The target is the 60S ribosomal protein L30-like from the obscura subgroup, possibly a single domain of it: MKGNSVNEIVAVASPSTTTRHSTIRMRKREPATSEMEGTNENIAAVVKSGECFLGIRQTLRTLHRGRAKLVIIASNISTAMRIKLEQSAAIAMVEIQYYAGTNKELGIACGKSFRVSSMSITDAGDSDILGPSSADN

The starting design is a helical minibinder of 66 residues: DEEEESRISRRKLRTIIKQLERLLKVVPDEELRELLKEIRRLADEDVEKAYEALKEFRDKLRRILQ

Predicted starting complex, target first:
């Protein structure tokens, strides 16, 4: 009887061929990407079923008119514009959410080909971006 | 009863308080800083009083920024 069983086991059933190919897919090792995807999903839902206004000028306008319910600011907004938005939001008593991505990424989340440094949300639509609705209770 | 509405209002108040603390680094005002400390304390104890104090903060801030 040949002792080929040892070689055959090593050559045929190599542990490196135990195809854990899909293990990475199950574990989702990029939690920061996961959080941004959740936020992007909410932004897309607002664009689809709610109402929002894009850009610094429109964000300030909606704050001054008392329509804004939430302001979202991209991570690379200029300091001067950030402070201006923070001042206007404080007077309007409106929350600011600081988006982790750049204005390019926020533009893409809104489905736009241009950069969006800030946006205001006036109607959350079907999204959870404002949290559970408490205004209608 | 609206326990969820109250909890959400407390969360929103805490977020706004953090925003105002950040703003006061650029627009320092001792009276506003003391009022914000009181708003922060009230947010943990009585959300309605905290909200009323926040309105007072807003009115004083508006005058400073004019």
């Amino acid at each position: 009887m040949k002792g080929n069983s040892v070689n055959e086991i090593v050559a045929v059933a190599s542990p490196s061929t135990t195809t854990r190919h899909s293990t990475i897919r199950m574990r989702k090792r990029e939690p920061a990407t996961s959080e941004m995807e959740g936020t992007n999903e909410n932004i897309a839902a607002v664009v689809k079923s709610g109402e929002c206004f894009l850009g610094i000028r429109q964000t300030l306008r909606t704050l001054h008119r008392g329509r804004a319910k939430l302001v979202i600011i991209a991570s690379n907004i200029s300091t001067a514009m950030r402070i201006k938005l923070e001042q206007s939001a404080a007077i309007a008593m409106v929350e600011i959410q600081y988006y982790a991505g750049t204005n390019k990424e926020l533009g893409i989340a809104c489905g736009k080909s241009f950069r969006v440094s800030s946006m205001s949300i006036t109607d959350a639509g079907d999204s959870d971006i404002l949290g559970p609705s408490s205004a209608d209770n | 009863d609206e326990e969820e509405e109250s909890r959400i209002s407390r969360r929103k108040l805490r977020t706004i308080i953090k925003q105002l603390e950040r703003l006061l680094k650029v627009v320092p005002d001792e009276e506003l800083r003391e009022l914000l400390k009181e708003i922060r304390r009230l947010a943990d104890e009585d959300v309605e009083k905290a909200y009323e104090a926040l309105k007072e903060f807003r009115d004083k801030l508006r005058r400073i920024l004019q």

The site on the target consists mainly of a helix bearing R82, I83, E86, Q87, A90 and I91, a loop bearing M93, V94 and E95, and a strand bearing I96 and Y98. The binder lays its first and third helices against this partly greasy, partly charged surface. All structures and binding outcomes here come from a prediction model, not from experiment. Each round is compared with the current lead, which at first is the starting design.

Round 1 tries Q19R/L20W in the binder's first helix. Q19 hydrogen-bonds to the backbone of target V94 and I96 and lies against E95 and I96, while L20 rests on target A90. The pair is predicted to diminish binding sharply, and the model cannot place the variant reliably. Arginine may be unable to reproduce the hydrogen bonds of the glutamine amide, or tryptophan may be too bulky beside A90.

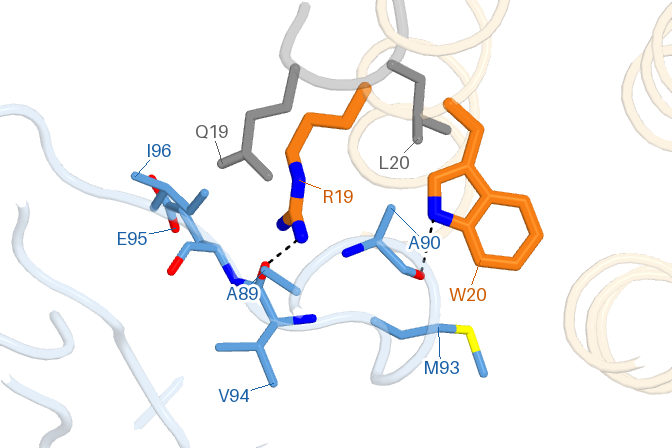
Q19R/L20W near target A90 and M93 to I96, with old side chains in gray, new ones in orange and target residues in blue. Throughout, dashed lines are the polar contacts of just the one model drawn; the text goes by what most predictions agree on, which may be fewer bonds.

Round 2 makes the replacements E2I/R40K/Y51M. Only Y51, in the third helix, has a steady partner, target M93. The predicted effect is neutral, and the starting design stays. I2 and K40 make no lasting contact and M51 only grazes M93, which suggests that the tyrosine ring contributes little.

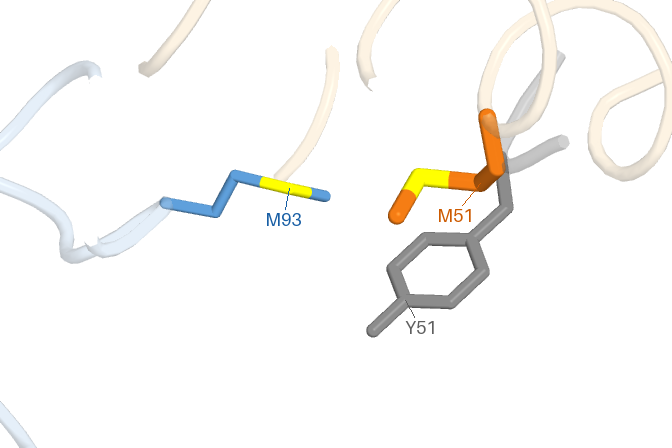
Y51M beside target M93.

In round 3 the single replacement is K55R, at another third-helix residue that leans on target M93. The variant is about as likely to bind, by the model, and is not kept. R55 makes the same contact, as one might expect when one long, positive side chain stands in for another.

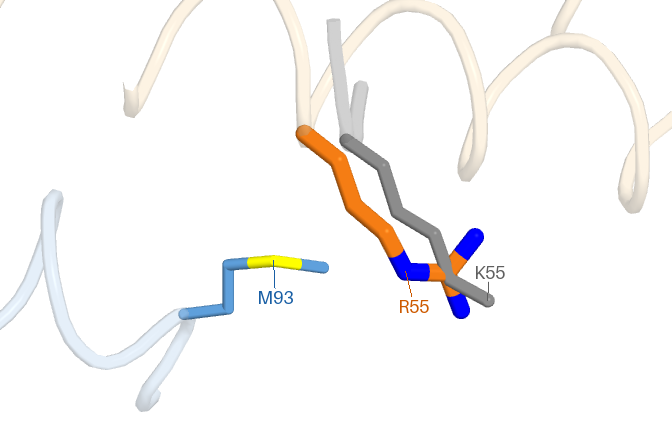
K55R beside target M93.

Round 4 combines E2Q/I16M/K55A. E2 has no regular partner, I16 in the first helix just brushes target M93, and K55 lies against that same methionine. The modelled interface improves greatly, and this design becomes the current lead. M16 now packs against target M93, V94 and E95, while Q2 stays free and both A55 and the unchanged L20 make only faint contact. Methionine is longer and more flexible than branched isoleucine, so a closer fit to the loop is a plausible cause, although none of the three replacements is tested alone.

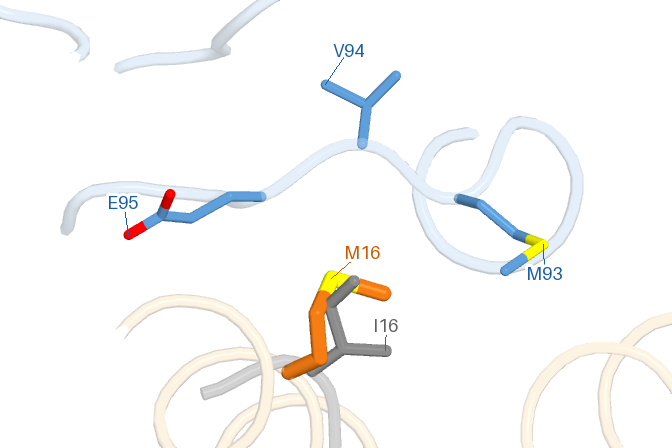
I16M with target M93, V94 and E95.

Round 5 brings R22Y/L23I/L54F. R22 forms a salt bridge with target E86 and both hydrogen-bonds to and lies on Y98, though it sits near the like charge of target R82. L23 touches target Q87, and L54 touches target M93. The result is a much poorer predicted binder with no dependable placement, so it is dropped. The lost arginine interactions, the branching of isoleucine or crowding by the new rings could each be responsible.

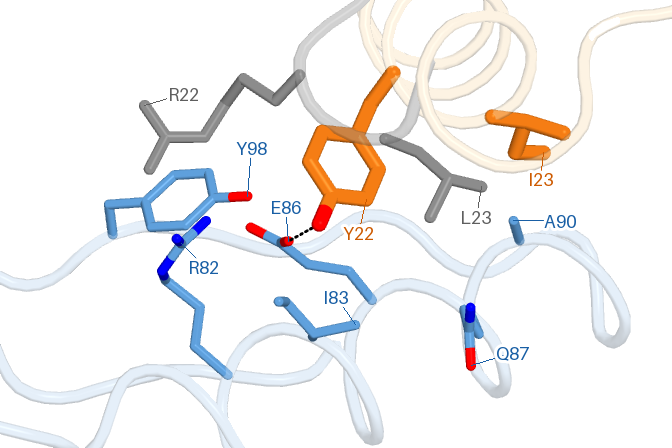
R22Y/L23I near target R82, E86, Q87 and Y98.

Next, round 6 tests R14E/M16A/A55R. R14 has no steady contact, M16 covers target M93 to E95, and A55 skims target M93. The predicted effect is strongly negative, with no trustworthy pose, and the current lead stands. Arginine at 55 was tolerated in round 3, so suspicion falls on the others. Alanine is probably too short to fill the space at 16, and E14 adds negative charge to a helix that passes the acidic target E95.

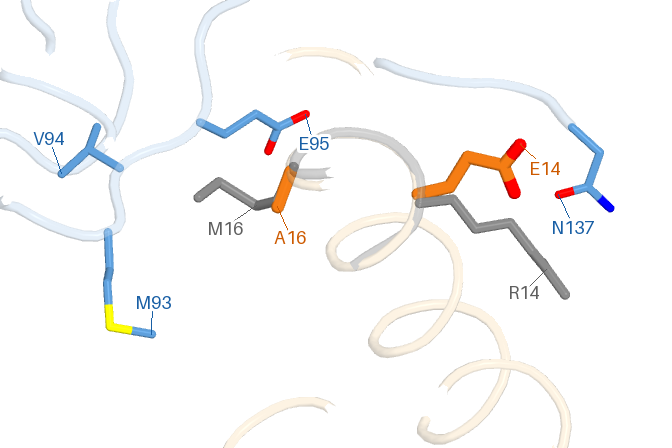
M16A/R14E laid onto the earlier design's pose, with target M93, V94, E95 and N137.

Round 7 introduces E4D/M16H/L54A. E4 grazes P132 near the target's C-terminus, M16 lies along the target loop, and L54 rests on target M93. Predicted binding is essentially unchanged, and nothing is carried forward. D4 and A54 have no steady partners, while H16 packs against target A90 and M93. Binder Y51 gains contact with M93 and Q19 with A90, but Q19 loses its contact with E95 and its hydrogen bond to I96, and binder R11 loses a salt bridge to E95. The interface appears able to rearrange around another sizeable residue at 16.

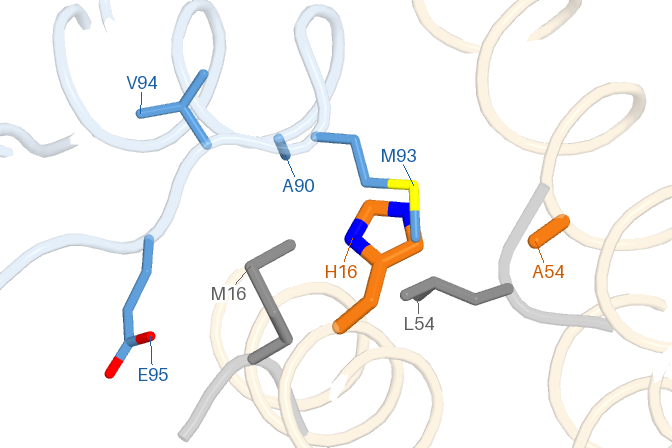
M16H/L54A with target A90, M93, V94 and E95.

The replacements in round 8 are K12L/M16L/R58K. K12 lightly touches target M93 and E95, M16 packs on the same loop, and R58 in the third helix lies across target I91 and M93. This variant is far less likely to bind, by the model, which finds no convincing arrangement for it, and it is set aside. Leucine and lysine look like conservative choices at 16 and 58, but each has less reach than the residue it replaces. Removing a positive charge near E95 may also matter.

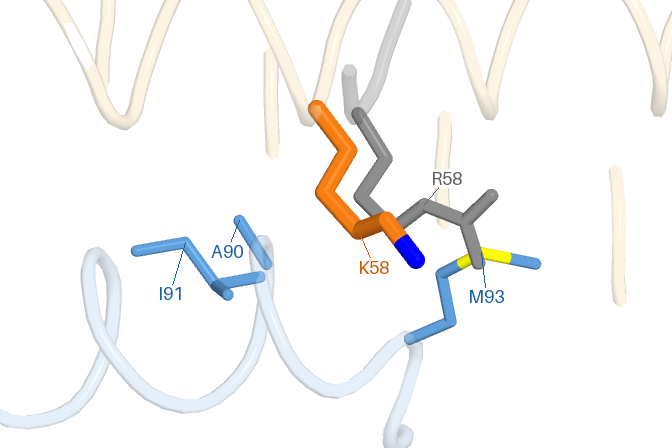
R58K near target A90, I91 and M93.

Round 9 tries R62A alone, shortening a third-helix arginine that rests on target I91. The predicted effect is negligible, and the current lead is retained. A62 hardly reaches I91, and binder R22 loses its hydrogen bond to target Y98. Neither interaction seems essential.

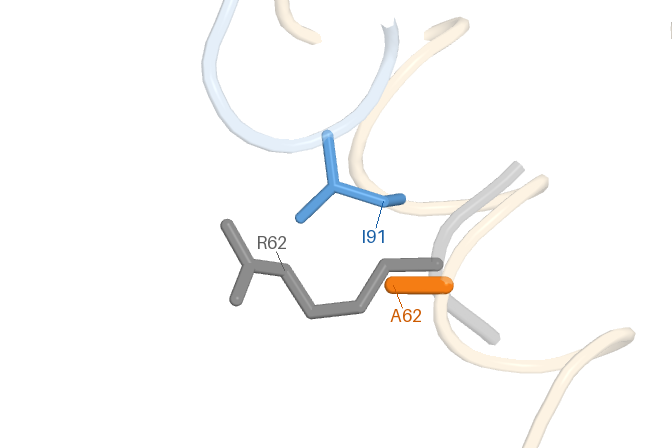
R62A beside target I91.

Round 10 changes the first helix with R11H/T15K/L20S. R11 makes the salt bridge to target E95, T15 packs against that glutamate, and L20 is in faint contact with target A90. The modelled interface deteriorates badly, leaving no reliable pose, and the variant is discarded. The salt bridge also vanished in round 7 at no net cost, so its loss may not be the whole explanation. Lysine could crowd position 15, or serine could weaken the binder's own packing.

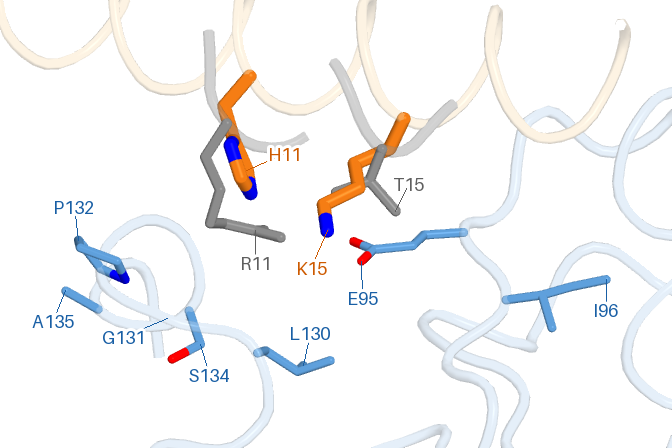
R11H/T15K near target E95, I96 and the segment around P132.

Round 11 pairs V26S/R62A. V26, at the end of the first helix, touches target I83, and R62 touches target I91. The combination is predicted to boost binding, and it becomes the current lead. S26 still meets I83, A62 only skims I91, and binder L23 gains contact with target E86, while R22 gives up both its salt bridge and its hydrogen bond. Because R62A alone was neutral, V26S probably makes the difference. The smaller side chain may let this end of the helix settle differently, though the contacts do not prove it.

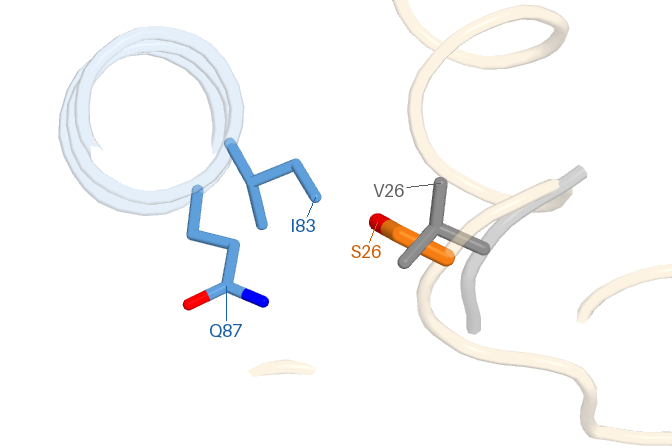
V26S with target I83 and Q87.

Round 12 applies E5W/L23I/A62M. E5 has no steady partner, L23 sits on target E86 and Q87, and A62 grazes target I91. The variant is a poorer predicted binder and is not adopted. W5 stays free, I23 keeps the same partners, M62 packs on I91, and binder R22 regains its salt bridge to E86. These added contacts do not explain the decline. One possibility is that isoleucine, which branches close to the backbone, suits this helical position less well than leucine.

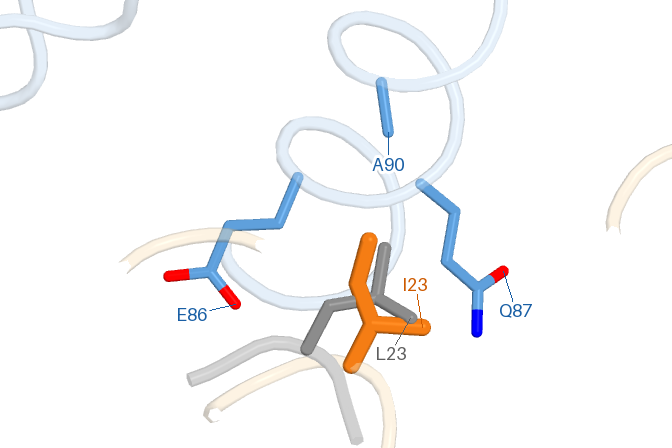
L23I with target E86, Q87 and A90.

In round 13 the replacements are K12M/R58Q. K12 brushes target M93 and E95, and R58 spans target I91 and M93. The predicted effect is large and negative, so the current lead remains. The binder shifts: M12 has no lasting contact, and Q58 keeps M93 but trades packing on I91 for a hydrogen bond to the backbone of target A90. Binder R22 recovers its salt bridge, but binder I8, M16 and L61 lose contact with target P132, E95 and I91, respectively. A new hydrogen bond seems a poor exchange for that packing, although K12M may share the blame.

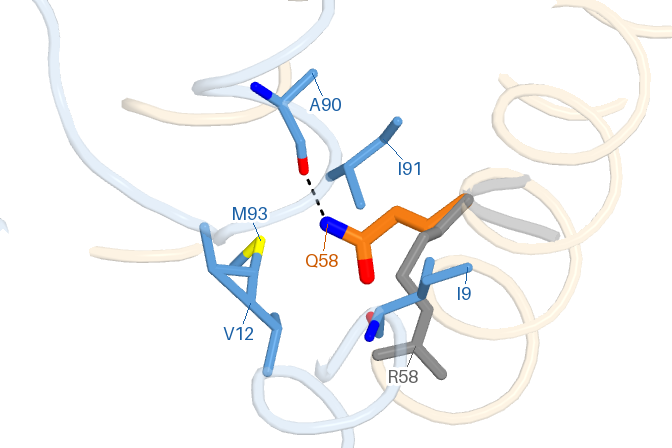
R58Q with the old binder laid onto the new pose, near target A90, I91 and M93.

Round 14 tests R58E/L65I in the third helix, where R58 covers target I91 and M93 and L65 meets target Q87. The pair is predicted to diminish binding severely, with no credible pose, and is left behind. Lysine, glutamine and glutamate at 58 have now each accompanied a large predicted loss. Arginine's long chain and flat tip may be especially suited to lying over this nonpolar patch, though each test included other replacements.

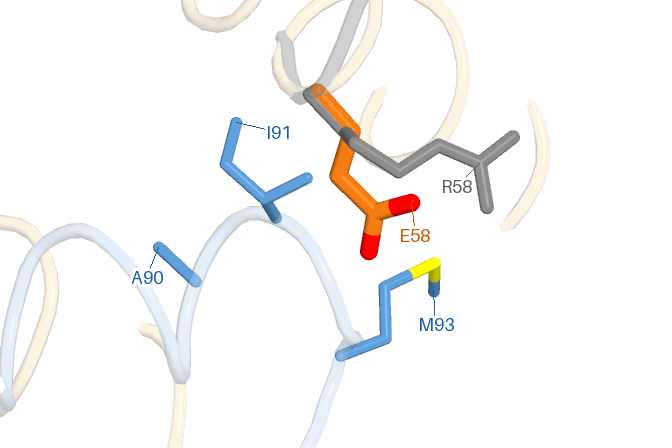
R58E laid onto the earlier design's pose, with target A90, I91 and M93.

Round 15 makes one replacement, I8F, at an early first-helix residue that touches target P132. The variant is no more or less likely to bind, by the model, and is not taken up. F8 has no steady partner, so the contact with P132 appears dispensable.

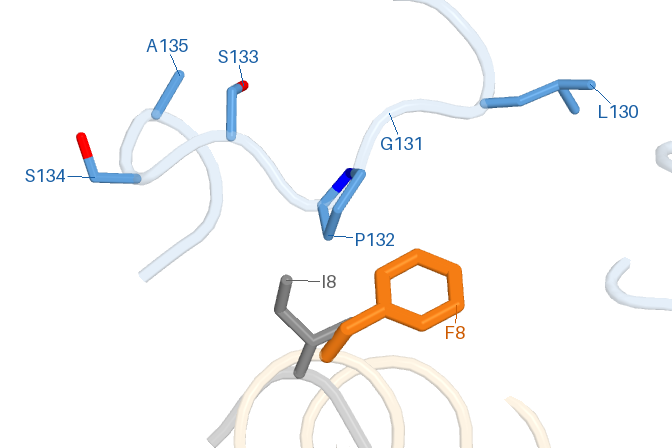
I8F near target L130 to A135.

Round 16 tries E5V, at a binder position without a regular target contact. The modelled interface holds level, and the current lead is unchanged. V5 is likewise unengaged, which probably explains why losing the charge matters so little.

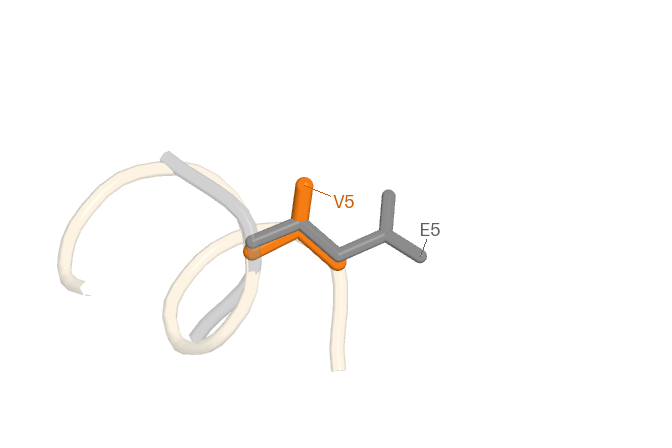
E5V, with no target residue close enough to be drawn.

Round 17 tests V27M in the loop after the first helix, where valine only just reaches target Q87. The variant is a better predicted binder and becomes the current lead. M27 packs against Q87, and binder A62 now settles on target I91. The gain belongs to this one replacement, probably because the longer, flexible side chain closes a gap at the edge of the site.

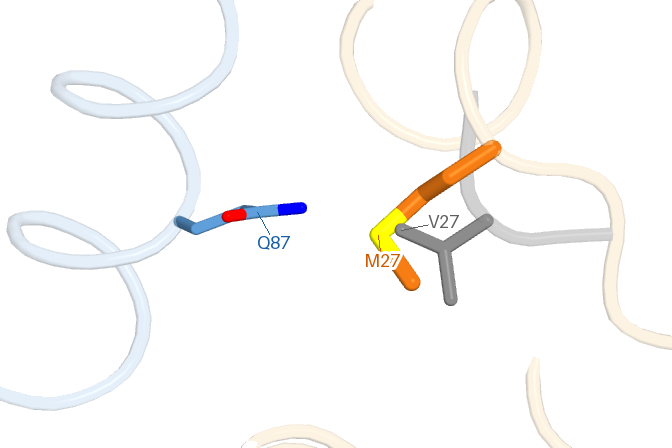
V27M beside target Q87.

The best design overall carries E2Q/I16M/V26S/V27M/K55A/R62A. It is a far better predicted binder than the starting design, and the model is confident in its interface. Its sequence is: DQEEESRISRRKLRTMIKQLERLLKSMPDEELRELLKEIRRLADEDVEKAYEALAEFRDKLARILQ

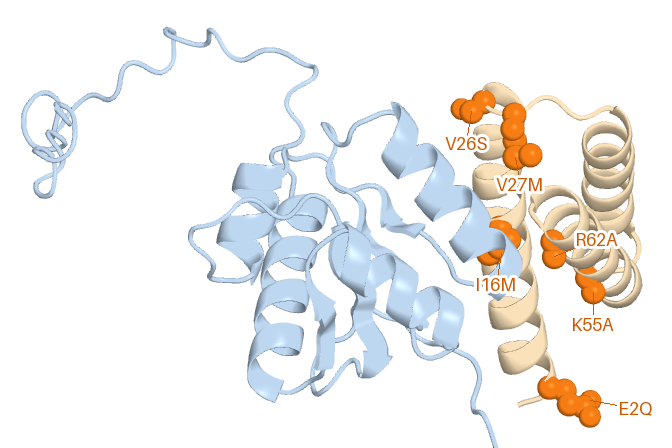
The final complex, with the target in pale blue, the binder in pale orange and the side chains that differ from the start as orange spheres.

For this target, the predictions favor a binder that packs closely around I91 and M93 and hydrogen-bonds to the backbone of V94 and I96. Binder Q19 supplies those hydrogen bonds, with K12 and T15 beside it on target E95. Position 16 appears to need a sizeable side chain that fits the loop, with methionine in the best design and histidine tolerated in one combination. Arginine is the favored residue at 58, alongside binder L54 and L61. Along the target helix, the predictions favor leucine at 23, a small serine at 26 against I83, and a long, flexible methionine at 27, which joins binder L65 on Q87.

Binder positions 5, 8, 51, 55 and 62 appear more forgiving, and the salt bridges from R11 and R22 are both absent from the best design. The replacements to avoid are those seen in poorer predicted binders, chiefly shorter side chains at 58, alanine or leucine at 16, isoleucine at 23, nonpolar residues at 12 and added bulk at 19 and 20. Each was tried only alongside other replacements, so these cautions remain inferences.